# Side-chain swaps in a nanobody against TonB

Target, the energy transducer TonB from Paracoccaceae (possibly a single domain): MGSASTDAMSSVIELRAHMRPDGGVERVEMLSANGPSEAGNRTAYETARRAVMRCAQNGALPADKYEQWQQIDMTFDYNAMRLR

Starting nanobody: QVQLVESGGGLVQAGGSLRLSCAASGSSVRDNNMGWYRQAPGKERELVAAIFLFGLIFYADSVKGRFTISRDNAKNTVYLQMNSLKPEDTAVYYCNFRKDTSGRNIGDGEEYWGKGTPVTVSS

The predicted pose of the binder on its target:
């Protein structure tokens, strides 16, 4: 068993958000994960999925061209979120 | 009042590199969504790269692997590192700032734009 706290923090997750016409999120799909453990990757994915939902609810995601933005691919890097 | 000042554009040969900077004042880049758009003559403005809250990053397919968006919170600045530039990257590049809202309506965030920095890539 590795350190659970550091495994998730090392993950980079690629995501696909499937958008509804109103700009909300229908679902979020994990495309890839590169962390050191499956448990860490799953934890990072759940954090990333919640981040996508929060950004959509706050109007941050591009909604003005739905025909071009039905699917939005994003990267979640836990270290990119932290202060540097 | 949020103000955005882009810099770093110019003329560069294909295959070259440029780093664009967007210095923000009036609000923190750390707590808000920041992005780079570009507009070529006769075309619509398109989102090129964004750094959203919570560590989410977006790149348009046309720039993946070549462009990198980053943030320096101490300087309150967002960067776009553009490598392996192509003539089709020629455009005016605009920094965009969208405030996080309390989520009352989807798409309800306040938006701010810089004046733009022109980039020309010659073949």
């Amino acid at each position: 068993m590795g350190s659970a706290s550091t495994d998730a923090m090392s993950s980079v997750i690629e995501l696909r958000a499937h958008m509804r016409p109103d700009g909300g999120v229908e679902r979020v799909e994990m495309l890839s994960a590169n962390g050191p453990s499956e448990a860490g990757n799953r934890t990072a994915y759940e954090t990333a999925r919640r981040a996508v939902m929060r950004c959509a609810q706050n109007g941050a995601l591009p909604a003005d061209k739905y025909e071009q933005w039905q699917q939005i691919d994003m990267t979640f890097d836990y270290n990119a979120m932290r202060l540097r | 009042q949020v103000q955005l000042v882009e810099s770093g554009g110019g003329l560069v040969q294909a295959g070259g590199s440029l780093r664009l900077s967007c210095a923000a004042s009036g609000s923190s880049v750390r707590d808000n969504n920041m992005g780079w758009y570009r507009q070529a003559p006769g075309k619509e403005r398109e989102l090129v790269a964004a750094i959203f809250l919570f560590g989410l990053i977006f790149y348009a397919d046309s720039v993946k692997g070549r462009f990198t968006i980053s943030r320096d919170n101490a300087k309150n600045t967002v960067y776009l590192q553009m490598n392996s530039l192509k003539p089709e990257d020629t455009a005016v590049y605009y920094c965009n700032f969208r405030k996080d809202t309390s989520g009352r309506n989807i798409g309800d965030g306040e938006e701010y734009w810089g004046k733009g920095t022109p980039v020309t890539v010659s073949s």

The site spanned a target helix around Ala51 to Cys55, the following loop, and a strand around Met74. The binder's CDR2 supplied most of the starting contacts, including backbone hydrogen bonds to target Thr75 and Asp77. Numbering is sequential along each chain, not by an antibody scheme.

Every structure here was computed, and the binding verdicts rest on those predictions, not on measurements.

## Round 1: Phe52→Leu

Binder Phe52, in CDR2, lay against target Leu61 and Met74. Phe52→Leu seemed to leave predicted affinity about intact. Leucine only grazed target Cys55, Ala60 and Leu61, while binder Phe58 picked up target Pro62, perhaps in compensation. Phe52 stayed.

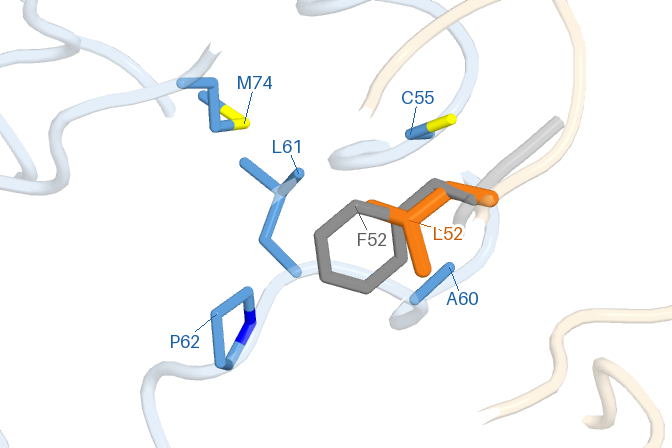
Phe52→Leu near target Leu61 and Met74, with the old side chain gray, the new one orange and target residues blue. Here and below, any dashes link polar atoms that lie close in one sampled model; only those that persist from model to model count as bonds in the text.

## Round 2: Phe58→Asn

Binder Phe58, in CDR2, rested on target Trp69 and Ile72. Bottom line on Phe58→Asn: poorer predicted binding. The variant could not be placed reliably, but a small polar amide probably suited this greasy patch badly.

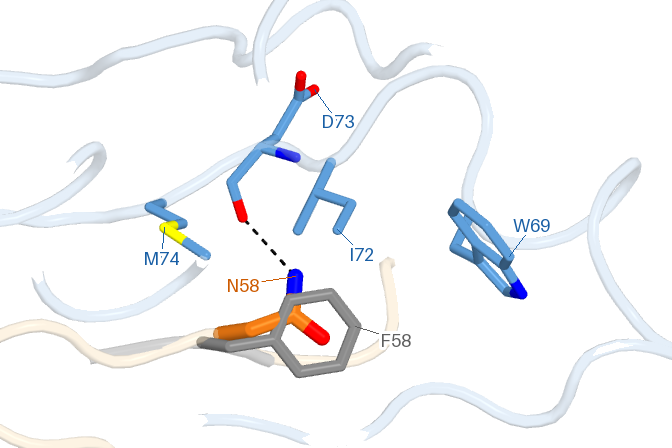
Phe58→Asn beside target Trp69 and Ile72.

## Round 3: Asp100→Thr

Binder Asp100, in CDR3, leaned on target Asn58. What the Asp100→Thr variant did to modelled binding, relative to the running best, was reduce it sharply. No trustworthy pose emerged. Losing a negative charge near target Arg54 may have been the cost.

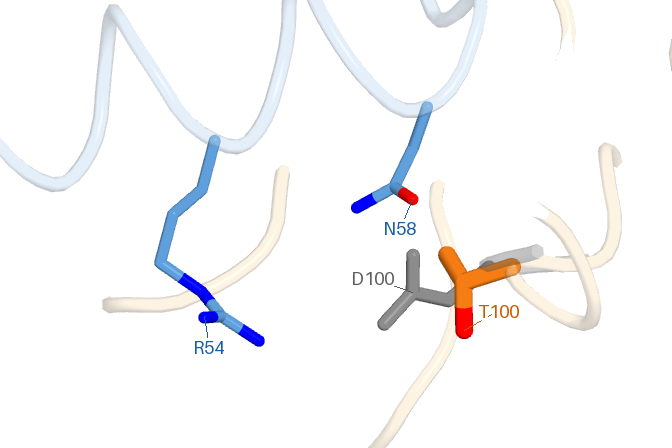
Asp100→Thr near target Arg54 and Asn58.

## Round 4: Ser102→Thr

Binder Ser102, in CDR3, brushed target Asn58. The binder was modified through Ser102→Thr, and its predicted affinity rose. Threonine only skimmed target Arg54, while binder Arg30 gained contact with target Arg84. So light a touch hardly explained the gain, though the branched side chain may have steadied the loop. This became the running best.

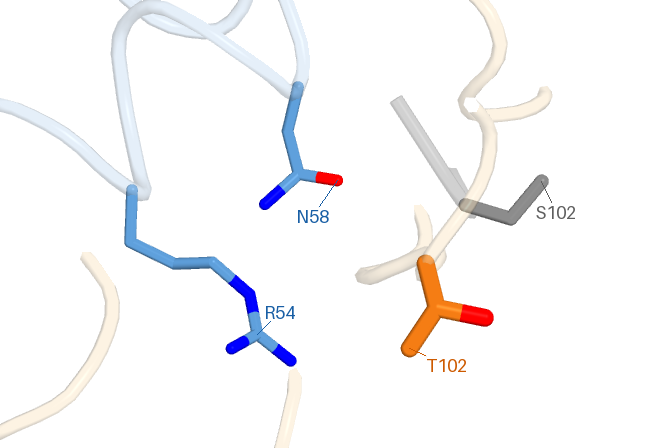
Ser102→Thr near target Arg54 and Asn58.

## Round 5: Leu56→Ile

Binder Leu56, in CDR2, nestled against target Val52, Met74 and Phe76. The Leu56→Ile variant, set against the running best, was predicted to be a much weaker binder. Its placement was uncertain. Isoleucine is just as greasy but branches nearer the backbone, suggesting that shape mattered between helix and strand.

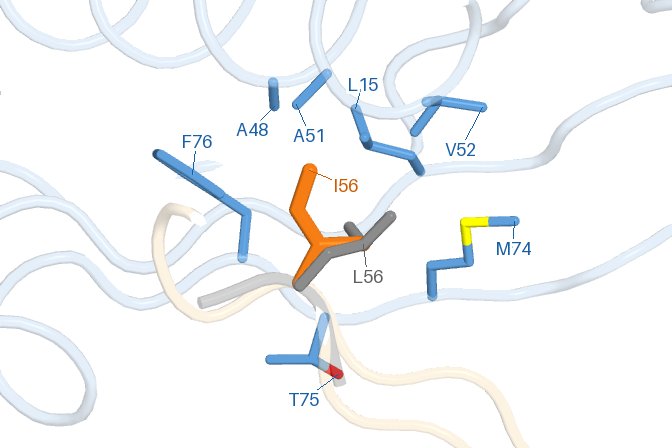
Leu56→Ile among target Val52, Met74 and Phe76.

## Round 6: Phe58→Ile

Binder Phe58 now covered target Trp69, Ile72 and Met74. When it came to Phe58→Ile, computed binding got much worse. Again no dependable pose was found. With polar and aliphatic replacements both losing, the broad aromatic ring seemed to be what counted.

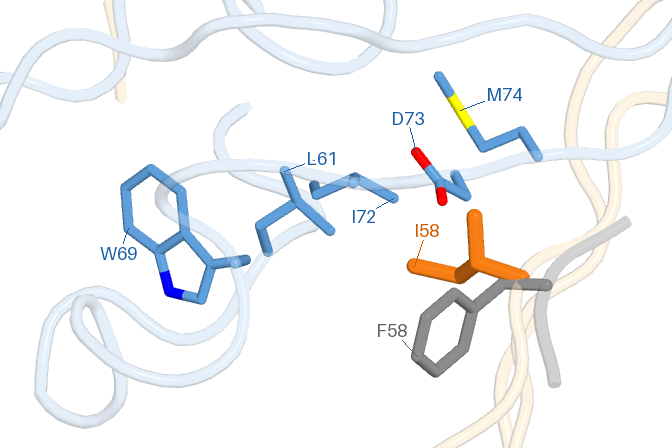
Phe58→Ile beside target Trp69, Ile72 and Met74.

## Round 7: Ile106→Pro

Binder Ile106, in CDR3, grazed target Asp22, Gly24, Ala56 and Gln57. Ile106→Pro seemed to diminish predicted affinity. Proline made no lasting contact, and its ring may have constrained the loop unfavorably.

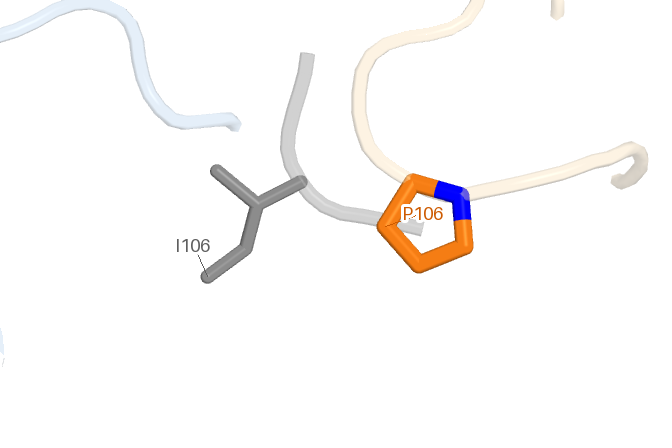
Ile106→Pro, with the old binder laid onto the new pose and no target residue close enough to draw.

## Round 8: Gly55→His

Binder Gly55, in CDR2, lightly touched target Thr75 to Asp77, Ala80 and Met81. Bottom line on Gly55→His: improved predicted binding. Histidine settled against target Ala80 and Met81, probably covering surface that glycine, with no side chain, had left open. The swap joined Thr102 in the running best.

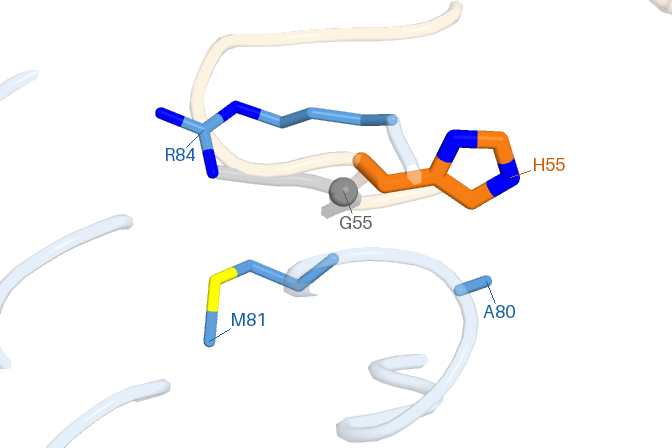
Gly55→His beside target Ala80 and Met81.

## Round 9: Phe54→Glu

Binder Phe54, in CDR2, lay along target Ala51 and Arg54. What Phe54→Glu did to predicted binding was reduce it greatly. The pose shifted, glutamate merely brushed target Met81, and binder His55 traded target Ala80 for Phe76. A carboxylate apparently could not replace the ring's nonpolar cover, even with arginines nearby.

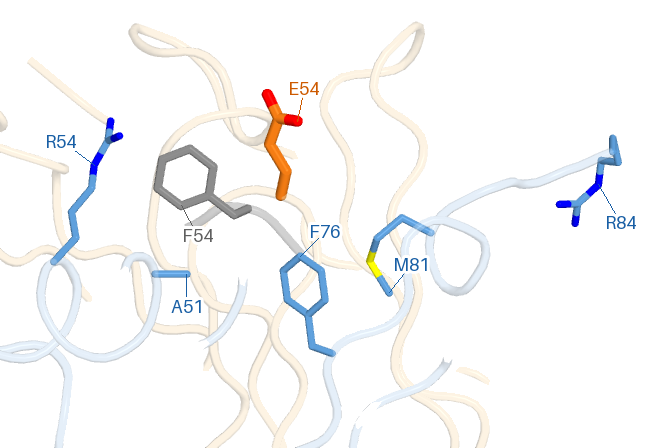
Phe54→Glu near target Ala51, Arg54 and Met81.

## Round 10: Arg30→Asp

Binder Arg30, in CDR1, rested against target Arg84. With Arg30→Asp, modelled affinity fell. Yet binder Asp30 and Asp31 both formed salt bridges to target Arg84, so the contacts did not explain the loss. Exposed charge pairs may repay little of the cost of shedding water.

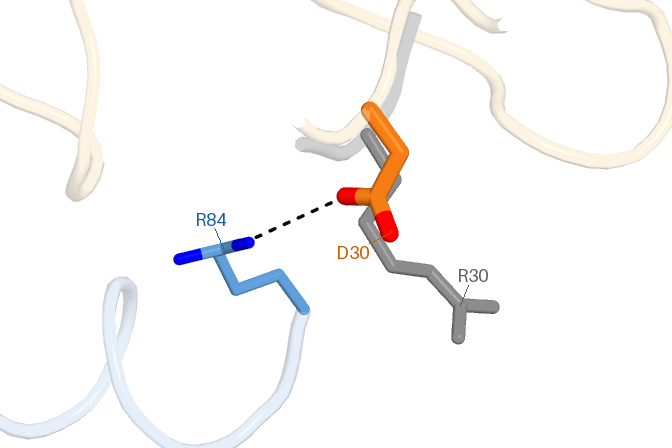
Arg30→Asp beside target Arg84.

## Round 11: Ile57→Tyr

Binder Ile57, in CDR2, shared a backbone hydrogen bond with target Thr75. The Ile57→Tyr variant was a weaker predicted binder than the running best. Tyrosine kept the bond and reached target Ala80, but the pose shifted. Despite some new contacts, binder Phe52 left target Met74 and binder Leu53 left target Cys55, suggesting that the bulk unsettled its neighbors.

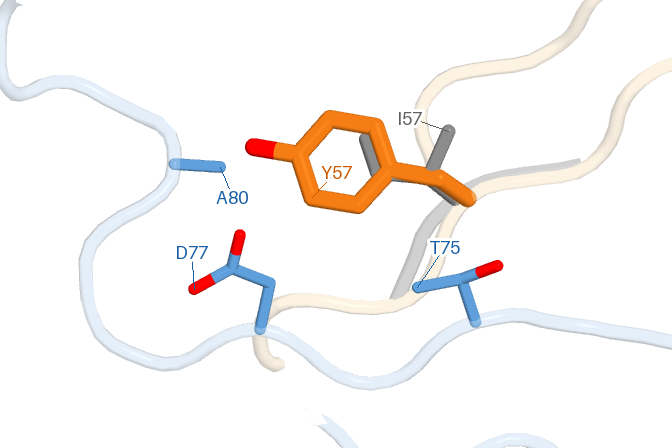
Ile57→Tyr near target Thr75, Asp77 and Ala80.

## Round 12: Phe54→Ile

Binder Phe54 still lay on target Ala51 and Arg54. As for Phe54→Ile, computed binding got worse. Isoleucine met target Met81 instead, and binder Leu53 took up target Ala51. Its nonpolar character may explain why it cost less than glutamate, but neither matched the ring.

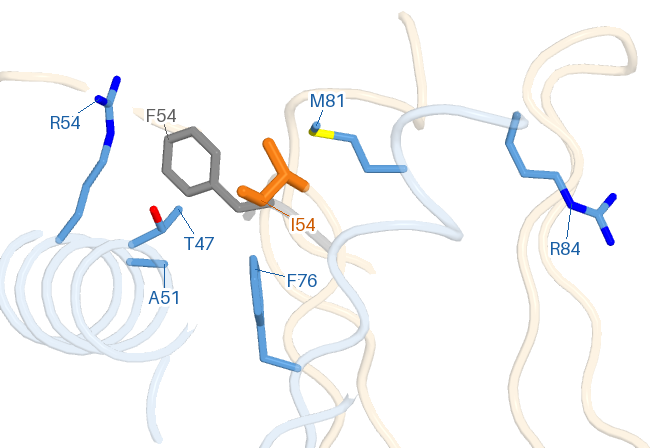
Phe54→Ile near target Ala51, Arg54 and Met81.

## Round 13: Arg98→Tyr

Binder Arg98, in CDR3, lay over target Gly59 and Ala60 and hydrogen-bonded to the Gly59 backbone. Arg98→Tyr seemed to diminish predicted affinity severely. Tyrosine contacted target Asn58 instead, and binder Thr101 lost its backbone hydrogen bond to that residue. A rigid ring probably could not mimic arginine's long, flexible donor.

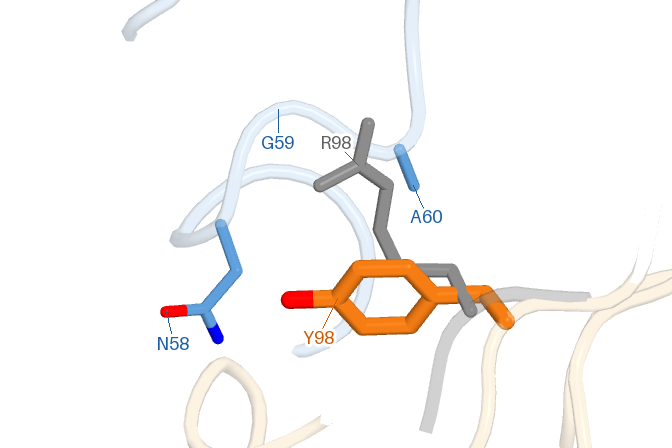
Arg98→Tyr beside target Asn58, Gly59 and Ala60.

## Round 14: Ile57→Arg

Binder Ile57 again held target Thr75 through its backbone. Bottom line on Ile57→Arg: far poorer predicted binding. The bond survived, but binder Leu53 lost target Cys55 and binder Thr101 lost its bond to target Asn58. Given tyrosine's result too, compact, branched isoleucine may best support this strand pairing.

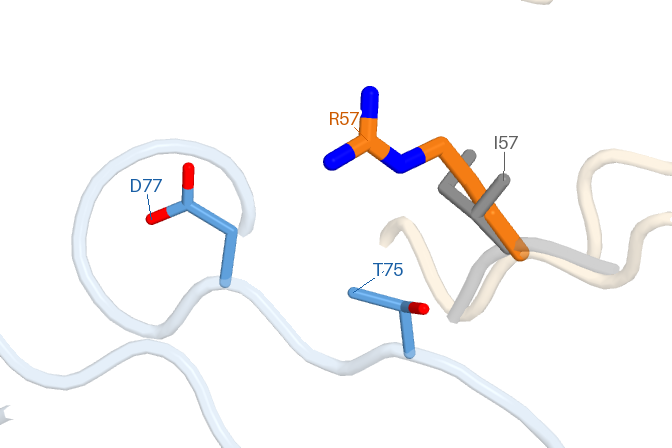
Ile57→Arg near target Thr75 and Asp77.

## Round 15: Asp31→Glu

Binder Asp31, in CDR1, had no persistent target contact. What Asp31→Glu did to modelled binding was reduce it. Glutamate found no steady partner either, leaving the drop unexplained.

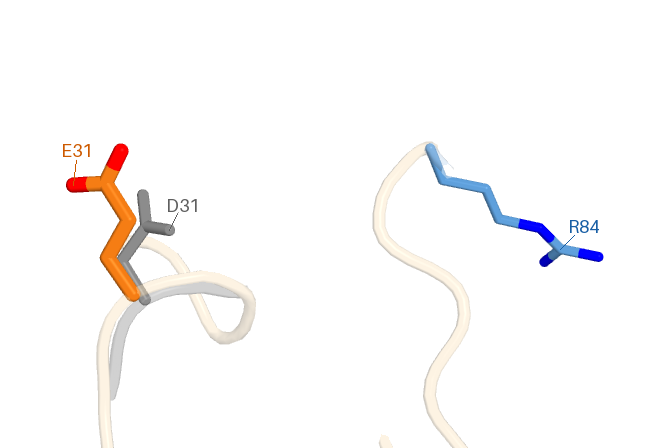
Asp31→Glu near target Arg84.

## Round 16: Asn33→Ile

Binder Asn33, in CDR1, sat against target Ala60. Under Asn33→Ile, predicted affinity fell. Isoleucine kept that contact, so no clear cause was visible, though a polar amide may suit the neighboring loop backbone better.

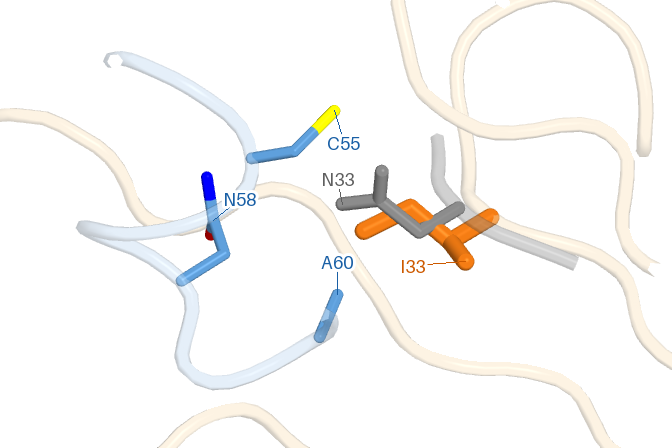
Asn33→Ile near target Asn58 and Ala60.

## Round 17: Leu53→Tyr

Binder Leu53, in CDR2, touched target Cys55. The Leu53→Tyr variant, set against the running best, was a stronger predicted binder. Tyrosine lay across target Ala51 and Arg54, binder Phe54 moved from target Arg54 to Thr47, and binder Asp31 formed a salt bridge with target Arg84. The neighboring rings probably covered the helix more fully. The swap was kept.

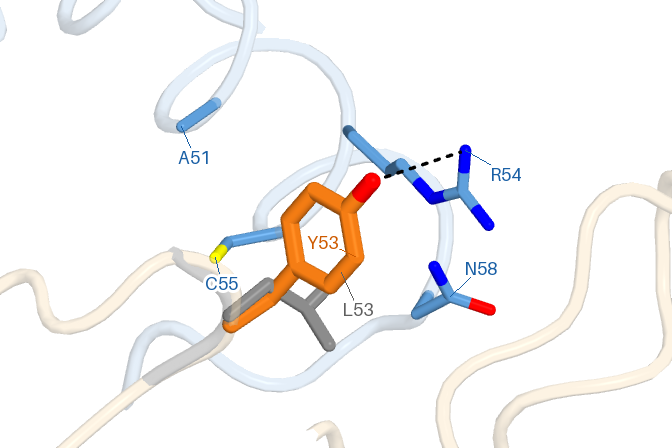
Leu53→Tyr beside target Ala51, Arg54 and Cys55.

## The final design

The overall best carried Leu53→Tyr + Gly55→His + Ser102→Thr. It was predicted to bind far better than the start, with a confidently modelled interface.

Final nanobody: QVQLVESGGGLVQAGGSLRLSCAASGSSVRDNNMGWYRQAPGKERELVAAIFYFHLIFYADSVKGRFTISRDNAKNTVYLQMNSLKPEDTAVYYCNFRKDTTGRNIGDGEEYWGKGTPVTVSS

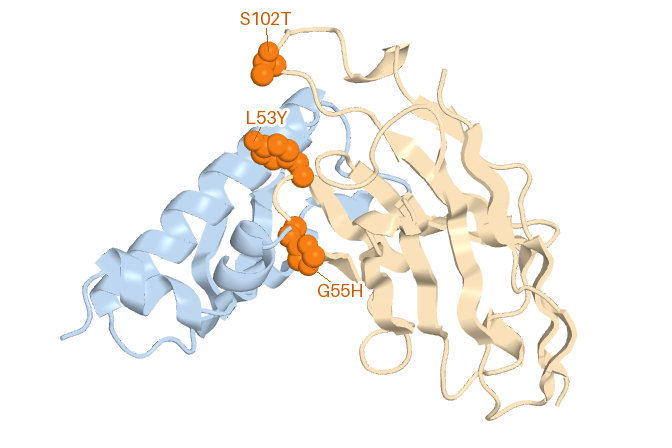
The final complex, with the target pale blue, the binder pale orange and the changed side chains as orange spheres.

## What this target wants

The predictions favored a ring-rich CDR2: binder Tyr53 and Phe54 along the target helix, His55 on target Ala80 and Met81, and Phe58 on target Ile72. Between helix and strand they preferred leucine at binder position 56, with Ile57 pairing its backbone to target Thr75. Binder position 52 accepted either phenylalanine or leucine.

In CDR3 they favored polar anchors: binder Arg98 bonded to the target Gly59 backbone, and binder Asp100, which ended up salt-bridged to target Arg54 and hydrogen-bonded to target Asn58. Threonine was preferred at binder position 102, and CDR1 did best with Arg30, Asp31 and Asn33 unchanged.

The predictions disfavored removing the rings at binder positions 54 and 58, branching near the backbone at 56, long or bulky side chains at 57, proline at 106, and replacing either charged CDR3 anchor. Neither a conservative swap nor an added salt bridge was reliably safe.